The starting design is a nanobody whose three binding loops and adjoining framework lie across helices and strands of its target, an antibiotic biosynthesis monooxygenase from Pseudomonas. All structures and binding effects described here are computed, and none is measured.

Target sequence: MTIEQHLSCRARPGHEVATGTLLRRLAQVTRRAPGCLGCHLQAPSEATGAWRLTGLWISPEALWAASERPSPWLDELLREHCMTLRASTATLSRDARPAA

Starting nanobody: QVQLQESGGGLVQAGGSLRLSCAASGNTSSIFKMGWYRQAPGKEREFVAGIIDRHTVYADSVKGRFTISRDNAKNTVYLQMNSLKPEDTAVYYCAASDGMRPPDYWGQGTQVTVSS

Here is the predicted structure of the unmutated complex.
């Protein structure tokens, strides 16, 4: 059962570059985690105003195992750079296709 | 600023059942995952069962015997433990995190003792 992980982060004013740097690093580390099928980072748009990280996981067990590893970049984001940080998941259907 | 309080531990014979509760209070809207860990004397703390968003996950040693569930109205997570074995004897801790991180918040623990 494929799981789509979502992380949405609104940076504090003046922290946009630092937030982006940490989120790009977080995406790199996430892509290498066991059971990760991919990880995509979207920069803020006028409509969203927030960074969006989307990870794809082969199973809930893989997602849980990844969540048990220390993440200094996420700790720093949460403590220093984000006004809001939201996390959620969605289950993907069999018809969902990954980007080419 | 989240407090976790476990209850429901005790002494039980092998083959018996117990239900643990973990009540969360404080800024609970930020909680992304909650779960149960246990630590037996002389052993490292180990994962038992968890809920991440709406998905349940179990350690192999408890699959089919333990069930984790959540009552969102009460901000409470439960661990139903059936077919208990002496190997399940441990202090059980409730833990929570507000993201894809190891738990930030821990309860004080509740003792479960399974006699043979």
């Amino acid at each position: 059962m494929t799981i789509e992980q979502h992380l949405s982060c609104r940076a504090r004013p003046g922290h946009e570059v630092a937030t982006g740097t940490l989120l790009r690093r977080l995406a790199q580390v996430t892509r290498r985690a066991p059971g990760c099928l991919g990880c995509h980072l979207q920069a803020p748009s006028e409509a969203t105003g927030a960074w969006r990280l989307t990870g794809l996981w082969i199973s809930p067990e893989a997602l849980w195992a990844a969540s048990e590893r220390p993440s200094p970049w996420l700790d720093e984001l949460l403590r220093e750079h984000c006004m809001t940080l939201r996390a959620s998941t969605a289950t993907l259907s069999r018809d969902a296709r990954p980007a080419a | 600023q989240v407090q976790l309080q476990e209850s429901g531990g005790g002494l039980v014979q092998a083959g018996g059942s117990l239900r643990l509760s973990c009540a969360a209070s404080g800024n609970t809207s930020s909680i992304f995952k909650m779960g149960w860990y246990r630590q037996a004397p002389g052993k490292e703390r180990e994962f038992v069962a968890g809920i991440i968003d709406r998905h349940t996950v179990y350690a192999d040693s408890v699959k089919g015997r333990f069930t984790i569930s959540r009552d969102n109205a009460k901000n409470t997570v439960y661990l139903q433990m059936n077919s208990l074995k002496p190997e399940d004897t441990a202090v059980y801790y409730c833990a929570a995190s507000d993201g894809m991180r190891p738990p930030d918040y821990w309860g004080q623990g509740t003792q479960v003792t399974v006699s043979s």

Residues are numbered sequentially along each chain, without an antibody scheme. The binder's K33, F47, I52 and V57 gather around the target's helical W64, while K33 and Y37 make polar contacts with the target's E68. The binder's F32, D53 and H55 meet the strand carrying T89. In CDR3, M100 reaches between helix and strand, R101 pairs with the target's D75, and P102 rests against the target's E68, R69 and P70.

The first mutant, G50R, replaces a CDR2 glycine that only grazes the target's W64. The substitution seems to diminish predicted affinity severely. No reliable pose emerges, so its contacts cannot be read, but a long, charged side chain probably finds no room beside the tryptophan.

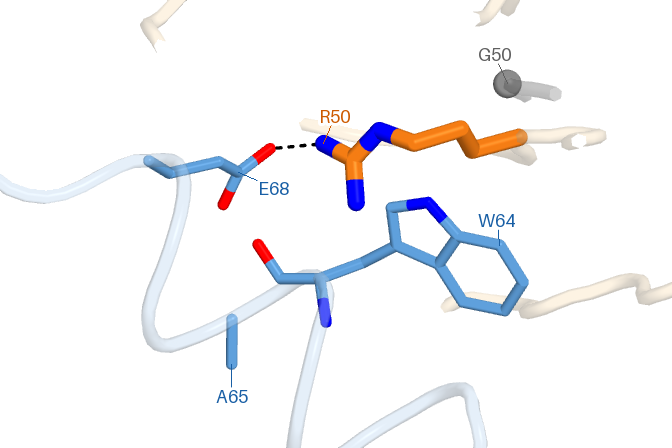
G50R near the target's W64, A65 and E68, with the old side chain gray, the new one orange and target residues blue. Only one of the repeated predictions is pictured each time, with dashes for its possible hydrogen bonds; the text follows the consensus of the predictions, so the two can differ.

In H55F/M100L, the outgoing CDR2 histidine touches the target's I3 and P60 and hydrogen-bonds to T89, while the methionine lies against Q5, L63, A66 and S67. This mutant matches the running best, still the starting design, in predicted binding. F55 loses the hydrogen bond but adds the target's M1, and L100 keeps the methionine's partners except A66. Similar nonpolar packing may explain the tie.

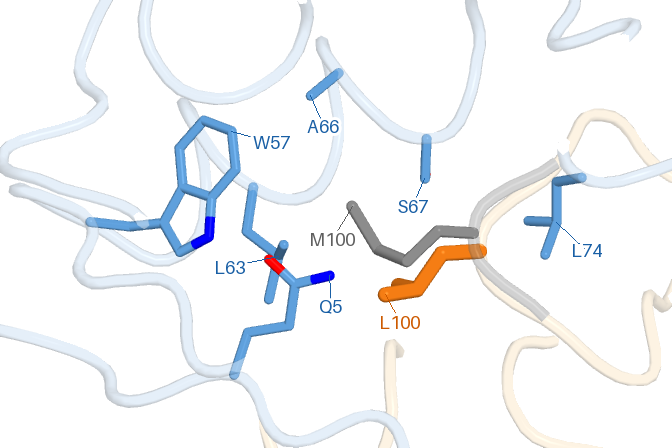
M100L among the target's Q5, L63, A66 and S67.

S29F/I51T/M100F changes that methionine along with a CDR1 serine that has no lasting target contact and a CDR2 isoleucine that skims W64. So edited, the binder is expected to bind more strongly, and all three substitutions carry forward. F29 and T51 add no contacts. F100 retains the target's Q5 and L63 and, in place of A66 and S67, reaches the strand residues L7, A87 and T89. A ring filling the space between helix and strands is a plausible cause, though its share cannot be isolated.

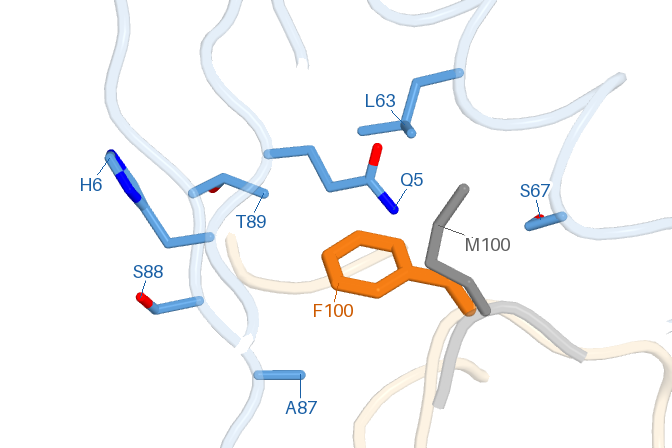
M100F with the target's Q5, L63, A87 and T89.

P102D/P103K replaces two CDR3 prolines, the first seated on the target's E68, R69 and P70, the second just brushing E68. Its predicted effect is to weaken binding greatly. D102 turns to the target's D75 and forms a salt bridge with R79, K103 finds no steady partner, and the binder's R101 leaves L78. Prolines restrict the backbone, so their removal may cost the loop a shape that the new ion pair cannot make up for.

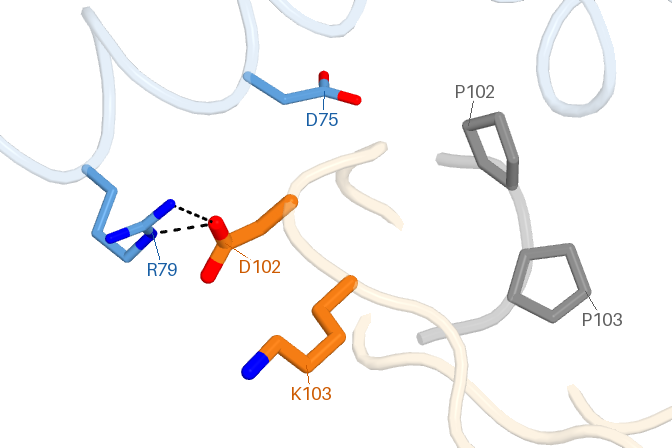
P102D/P103K near the target's D75 and R79, with the old binder laid onto the new pose.

V57P/P102T alters the same P102 and a CDR2 valine that covers the target's P60, E61 and W64. The pair appears to lower computed affinity. P57 keeps the valine's partners. T102 makes a backbone hydrogen bond with the target's S67 but lets go of R69 and P70, and the binder's K33 loses its salt bridge to E68. Suspicion again falls on position 102, although the substitution at 57 may contribute.

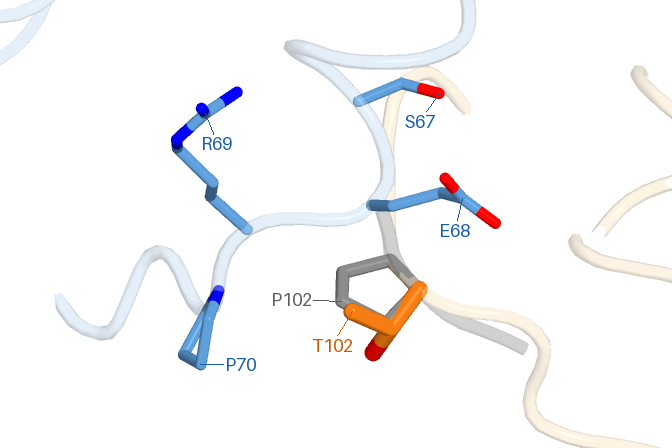
P102T beside the target's S67, E68, R69 and P70.

I52M/G99A concerns a CDR2 isoleucine now touching only the target's W64, and a CDR3 glycine without a stable contact. The mutant is predicted to outperform the running best and takes its place. M52 spreads over the target's P60, L63 and W64, while A99 lightly meets L74, L78, L85 and A87. The flexible methionine may fit the helix face better, and alanine may steady the loop; either could account for the gain.

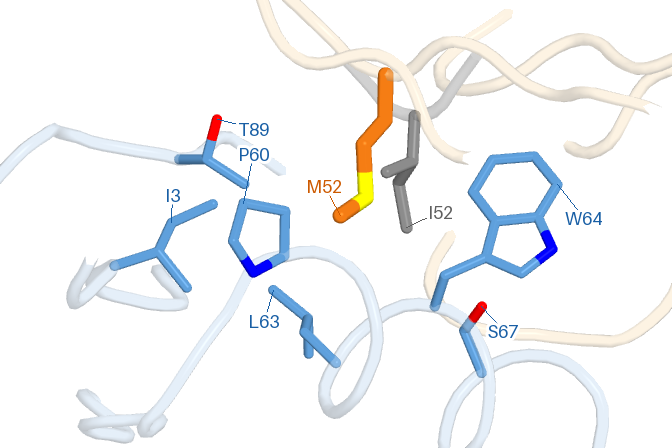
I52M against the target's P60, L63 and W64.

T51L exchanges a binder threonine that is in only glancing contact with the target's W64. With this change the binder should bind about as strongly in the model, and T51 stays. Leucine is just as marginal a partner for W64, suggesting that this position contributes little directly.

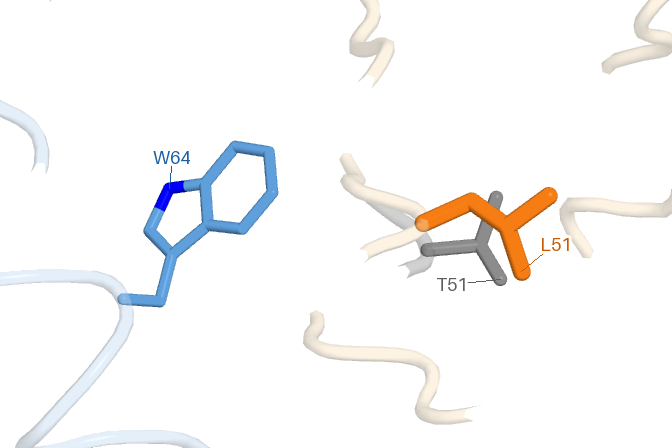
T51L near the target's W64.

H55I removes a histidine that, in the running best, leans on the target's I3 and P60. The substitution leaves predicted binding much as it is and is not kept. I55 holds P60 but not I3. Together with the earlier phenylalanine, this suggests that the site needs no particular histidine chemistry.

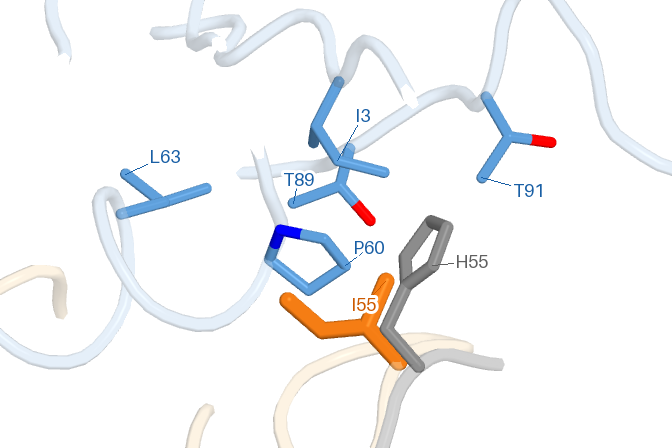
H55I with the target's I3, P60 and T89.

In D53F/F100W, the CDR2 aspartate being replaced hydrogen-bonds to the backbone and side chain of the target's T89, and the phenylalanine contacts Q5, L7, L63, S67, A87 and T89. The combination seems to diminish modelled affinity. F53 lies along the target's A87, S88 and T89 without hydrogen bonds, and W100 misses L7. Lost polar pairing, an oversized ring, or both could be responsible.

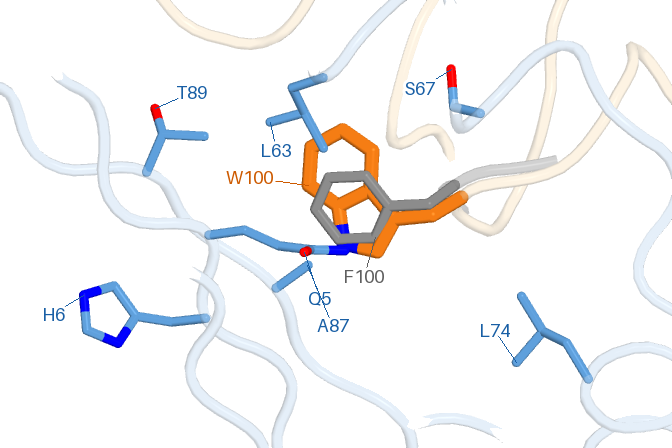
F100W among the target's Q5, L63, S67, A87 and T89.

D98E lengthens a CDR3 side chain that scarcely reaches the target's L78 and A87. This mutant surpasses the running best in predicted binding and replaces it. E98 now settles against L78, and the binder's K33 regains its packing on S67. Since the charge is unchanged, the benefit likely comes from reach, with the extra methylene letting the side chain lie along the leucine.

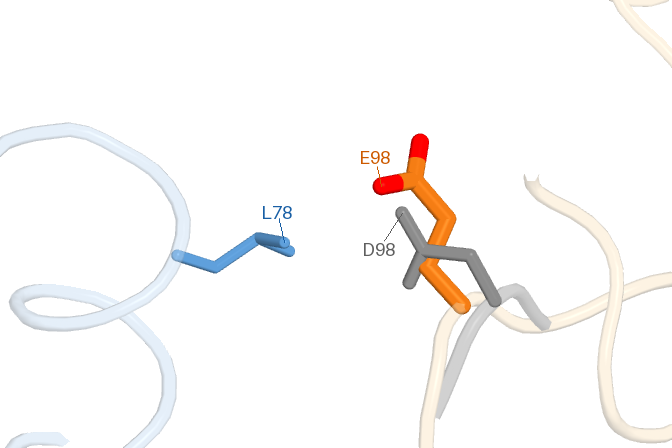
D98E beside the target's L78.

R101H replaces the arginine that lies across the target's L74 and L78 and forms a salt bridge with D75. Edited this way, the binder is expected to bind less strongly. H101 keeps L74 and hydrogen-bonds to D75 and the S67 backbone, but loses L78. The binder's E98 also parts from L78, and F100 from L7, so the ring may disturb how the surrounding loop sits.

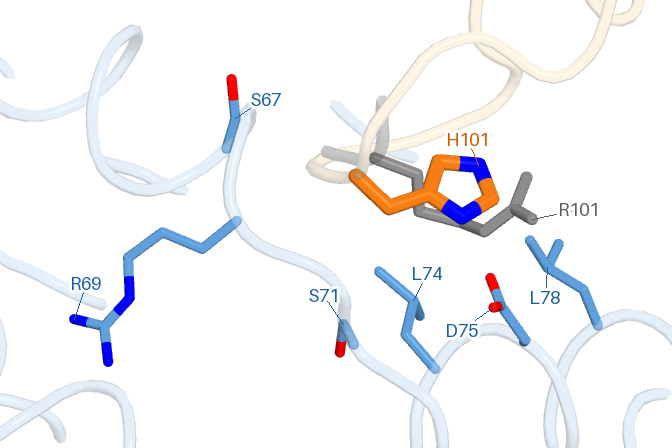
R101H with the target's S67, L74, D75 and L78.

E98D/F100M restores two starting residues, removing the glutamate on the target's L78 and the ring between helix and strands. The predicted effect is a sharp weakening of binding. D98 merely grazes the target's A87, and M100 shifts toward W57 and A66, away from L7, A87 and T89. The loss at 98 agrees with the D98E result, and withdrawal from the strands may compound it.

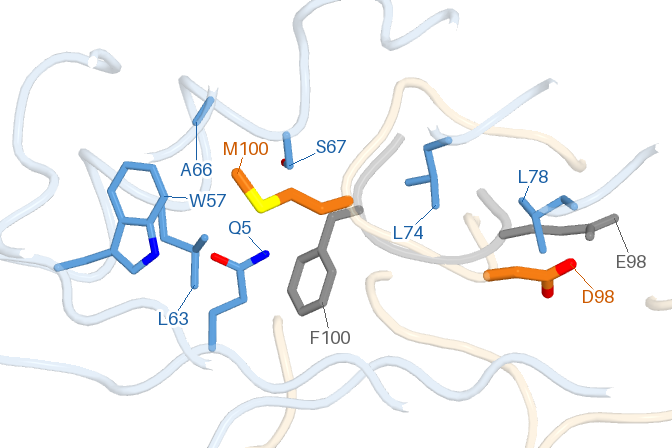
E98D/F100M near the target's Q5, W57, L63, A66 and L78.

D53S/R101N shortens both the aspartate bonded to the target's T89 and the arginine paired with D75. Computed affinity seems to stay intact, and the running best stands. S53 preserves the hydrogen bonds to T89, suggesting that a small polar group suffices without a charge. N101 gives up the arginine's side-chain contacts and bonds to the target's S67 backbone to backbone, while the binder's M52 and H55 gain T89 and A90, respectively, perhaps in compensation.

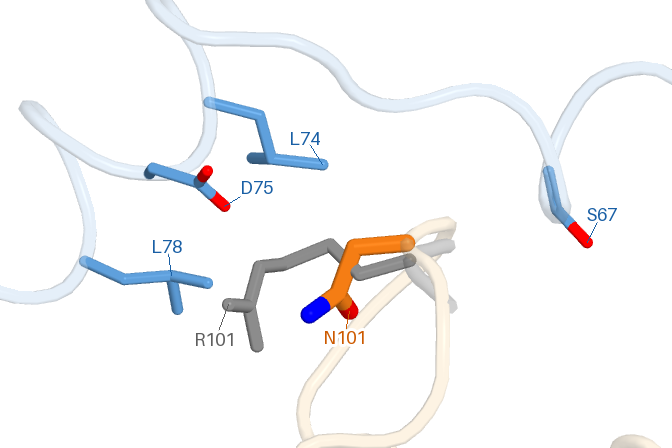
R101N near the target's S67, L74, D75 and L78.

D53I/F100W again replaces the binder's hydrogen-bonding partner for T89 and the phenylalanine spanning L63 and the strands. The mutant falls short of the running best in predicted binding. I53 has no steady contact, whereas W100 keeps all the phenylalanine's partners, adds the target's S88 and hydrogen-bonds to the H6 backbone. Such ample contact hints that the fault lies at 53, but tryptophan is not tested alone.

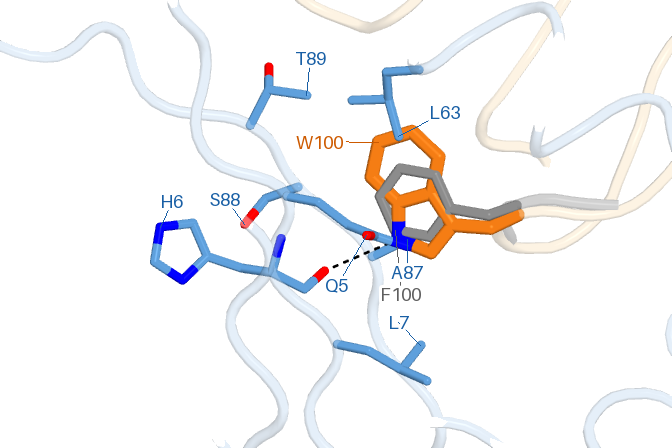
F100W with the target's Q5, H6, L7, L63 and T89.

T56N changes a CDR2 threonine at the fringe of the target's E61. The resulting binder is expected to bind about as strongly, and T56 is retained. N56 makes no lasting contact, as befits a position with little apparent role in recognition.

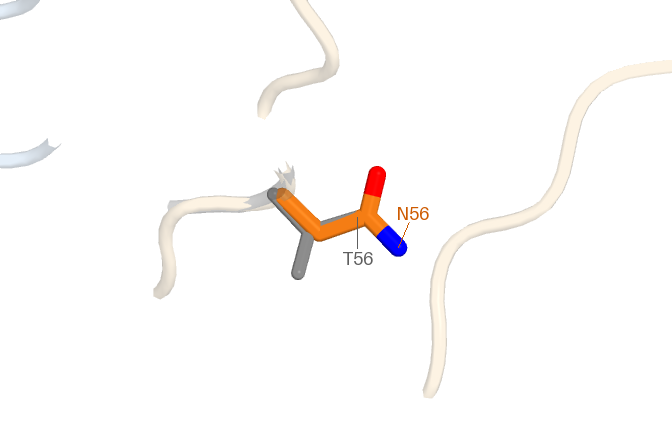
T56N, with no target residue close enough to be drawn.

R101N alone tests the arginine's hold on the target's L74, D75 and L78. It leaves predicted binding essentially unchanged and is not adopted. N101 only brushes these residues, and the binder's E98 loses L78, while M52 and H55 again pick up T89 and A90. The salt bridge thus appears dispensable, and its loss alone cannot explain the histidine result. Gains along the strand may offset the losses here.

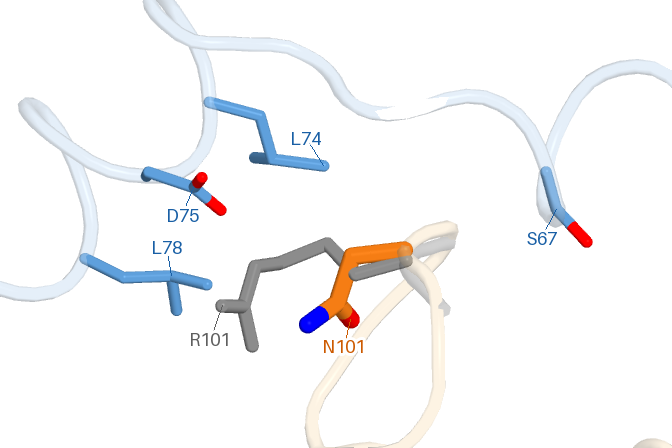
R101N alone, beside the target's S67, L74, D75 and L78.

T56A/F100M/P103V combines changes to the phenylalanine between helix and strands and to two peripheral residues, which skim the target's E61 and E68. Modelled affinity seems to hold level, so the running best remains. A56 and V103 stay marginal, M100 touches the target's Q5, L7 and S67, and the binder's D53 loses its bond to the T89 side chain. The binder's F29, however, now meets L78, C82 and T84. This new patch may compensate, and phenylalanine at 100 is evidently not required in every setting.

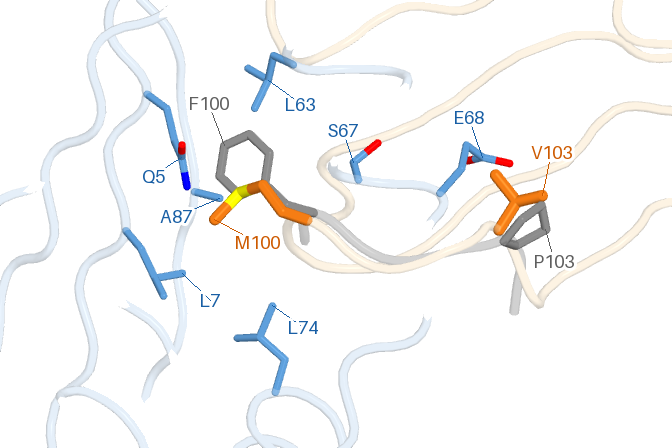
F100M/P103V with the target's Q5, L7, S67 and E68.

D53F/T56L/R101Y replaces the aspartate bonded to the target's T89, the threonine near E61 and the arginine on L74, D75 and L78. This mutant is predicted to bind far more weakly than the running best. F53 rests on the target's S88 and T89 without hydrogen bonds, and L56 stays peripheral. Y101 reaches L26 and L74 but abandons D75 and L78, and the binder's E98 also loses L78. Rings at 53 and 101 may both fit poorly, though their effects cannot be separated.

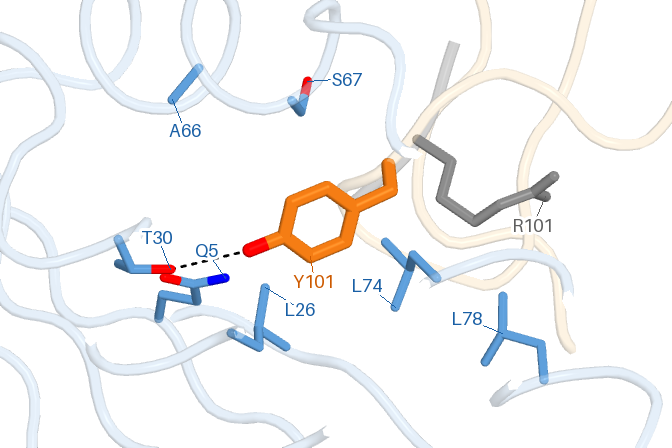
R101Y among the target's L26, L74 and L78.

The best design overall is the one completed by D98E, carrying S29F/I51T/I52M/D98E/G99A/M100F. It is predicted to bind far better than the starting design, with a confidently modelled interface.

Final nanobody: QVQLQESGGGLVQAGGSLRLSCAASGNTFSIFKMGWYRQAPGKEREFVAGTMDRHTVYADSVKGRFTISRDNAKNTVYLQMNSLKPEDTAVYYCAASEAFRPPDYWGQGTQVTVSS

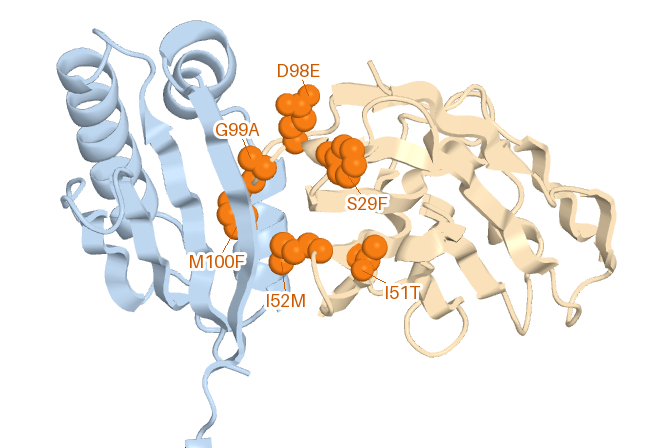
The final complex, with the target pale blue, the binder pale orange and side chains that differ from the start as orange spheres.

The predictions favor a binder that covers the target's P60, L63 and W64 with nonpolar side chains, as F47, M52 and V57 do, while K33 and Y37 supply polar partners for E68. Between that helix and the strands, they favor a hydrophobic residue at binder position 100. Phenylalanine there arrives in an improved mutant, although methionine serves in one combination. Along the strand, the binder's F32 covers A87 and S88, and position 53 appears to want a small hydrogen-bonding partner for T89, either aspartate or serine. The one gain traceable to a single substitution is glutamate at binder position 98, long enough to reach the target's L78.

Binder positions 51, 55 and 56 tolerate some variety, and 101 accepts arginine or asparagine. The predictions disfavor arginine at 50 and histidine at 101. On the less certain evidence of combined substitutions, they also argue against bulky nonpolar residues at 53, tryptophan at 100, tyrosine at 101, and removing the proline at 102 that rests on the target's R69 and P70.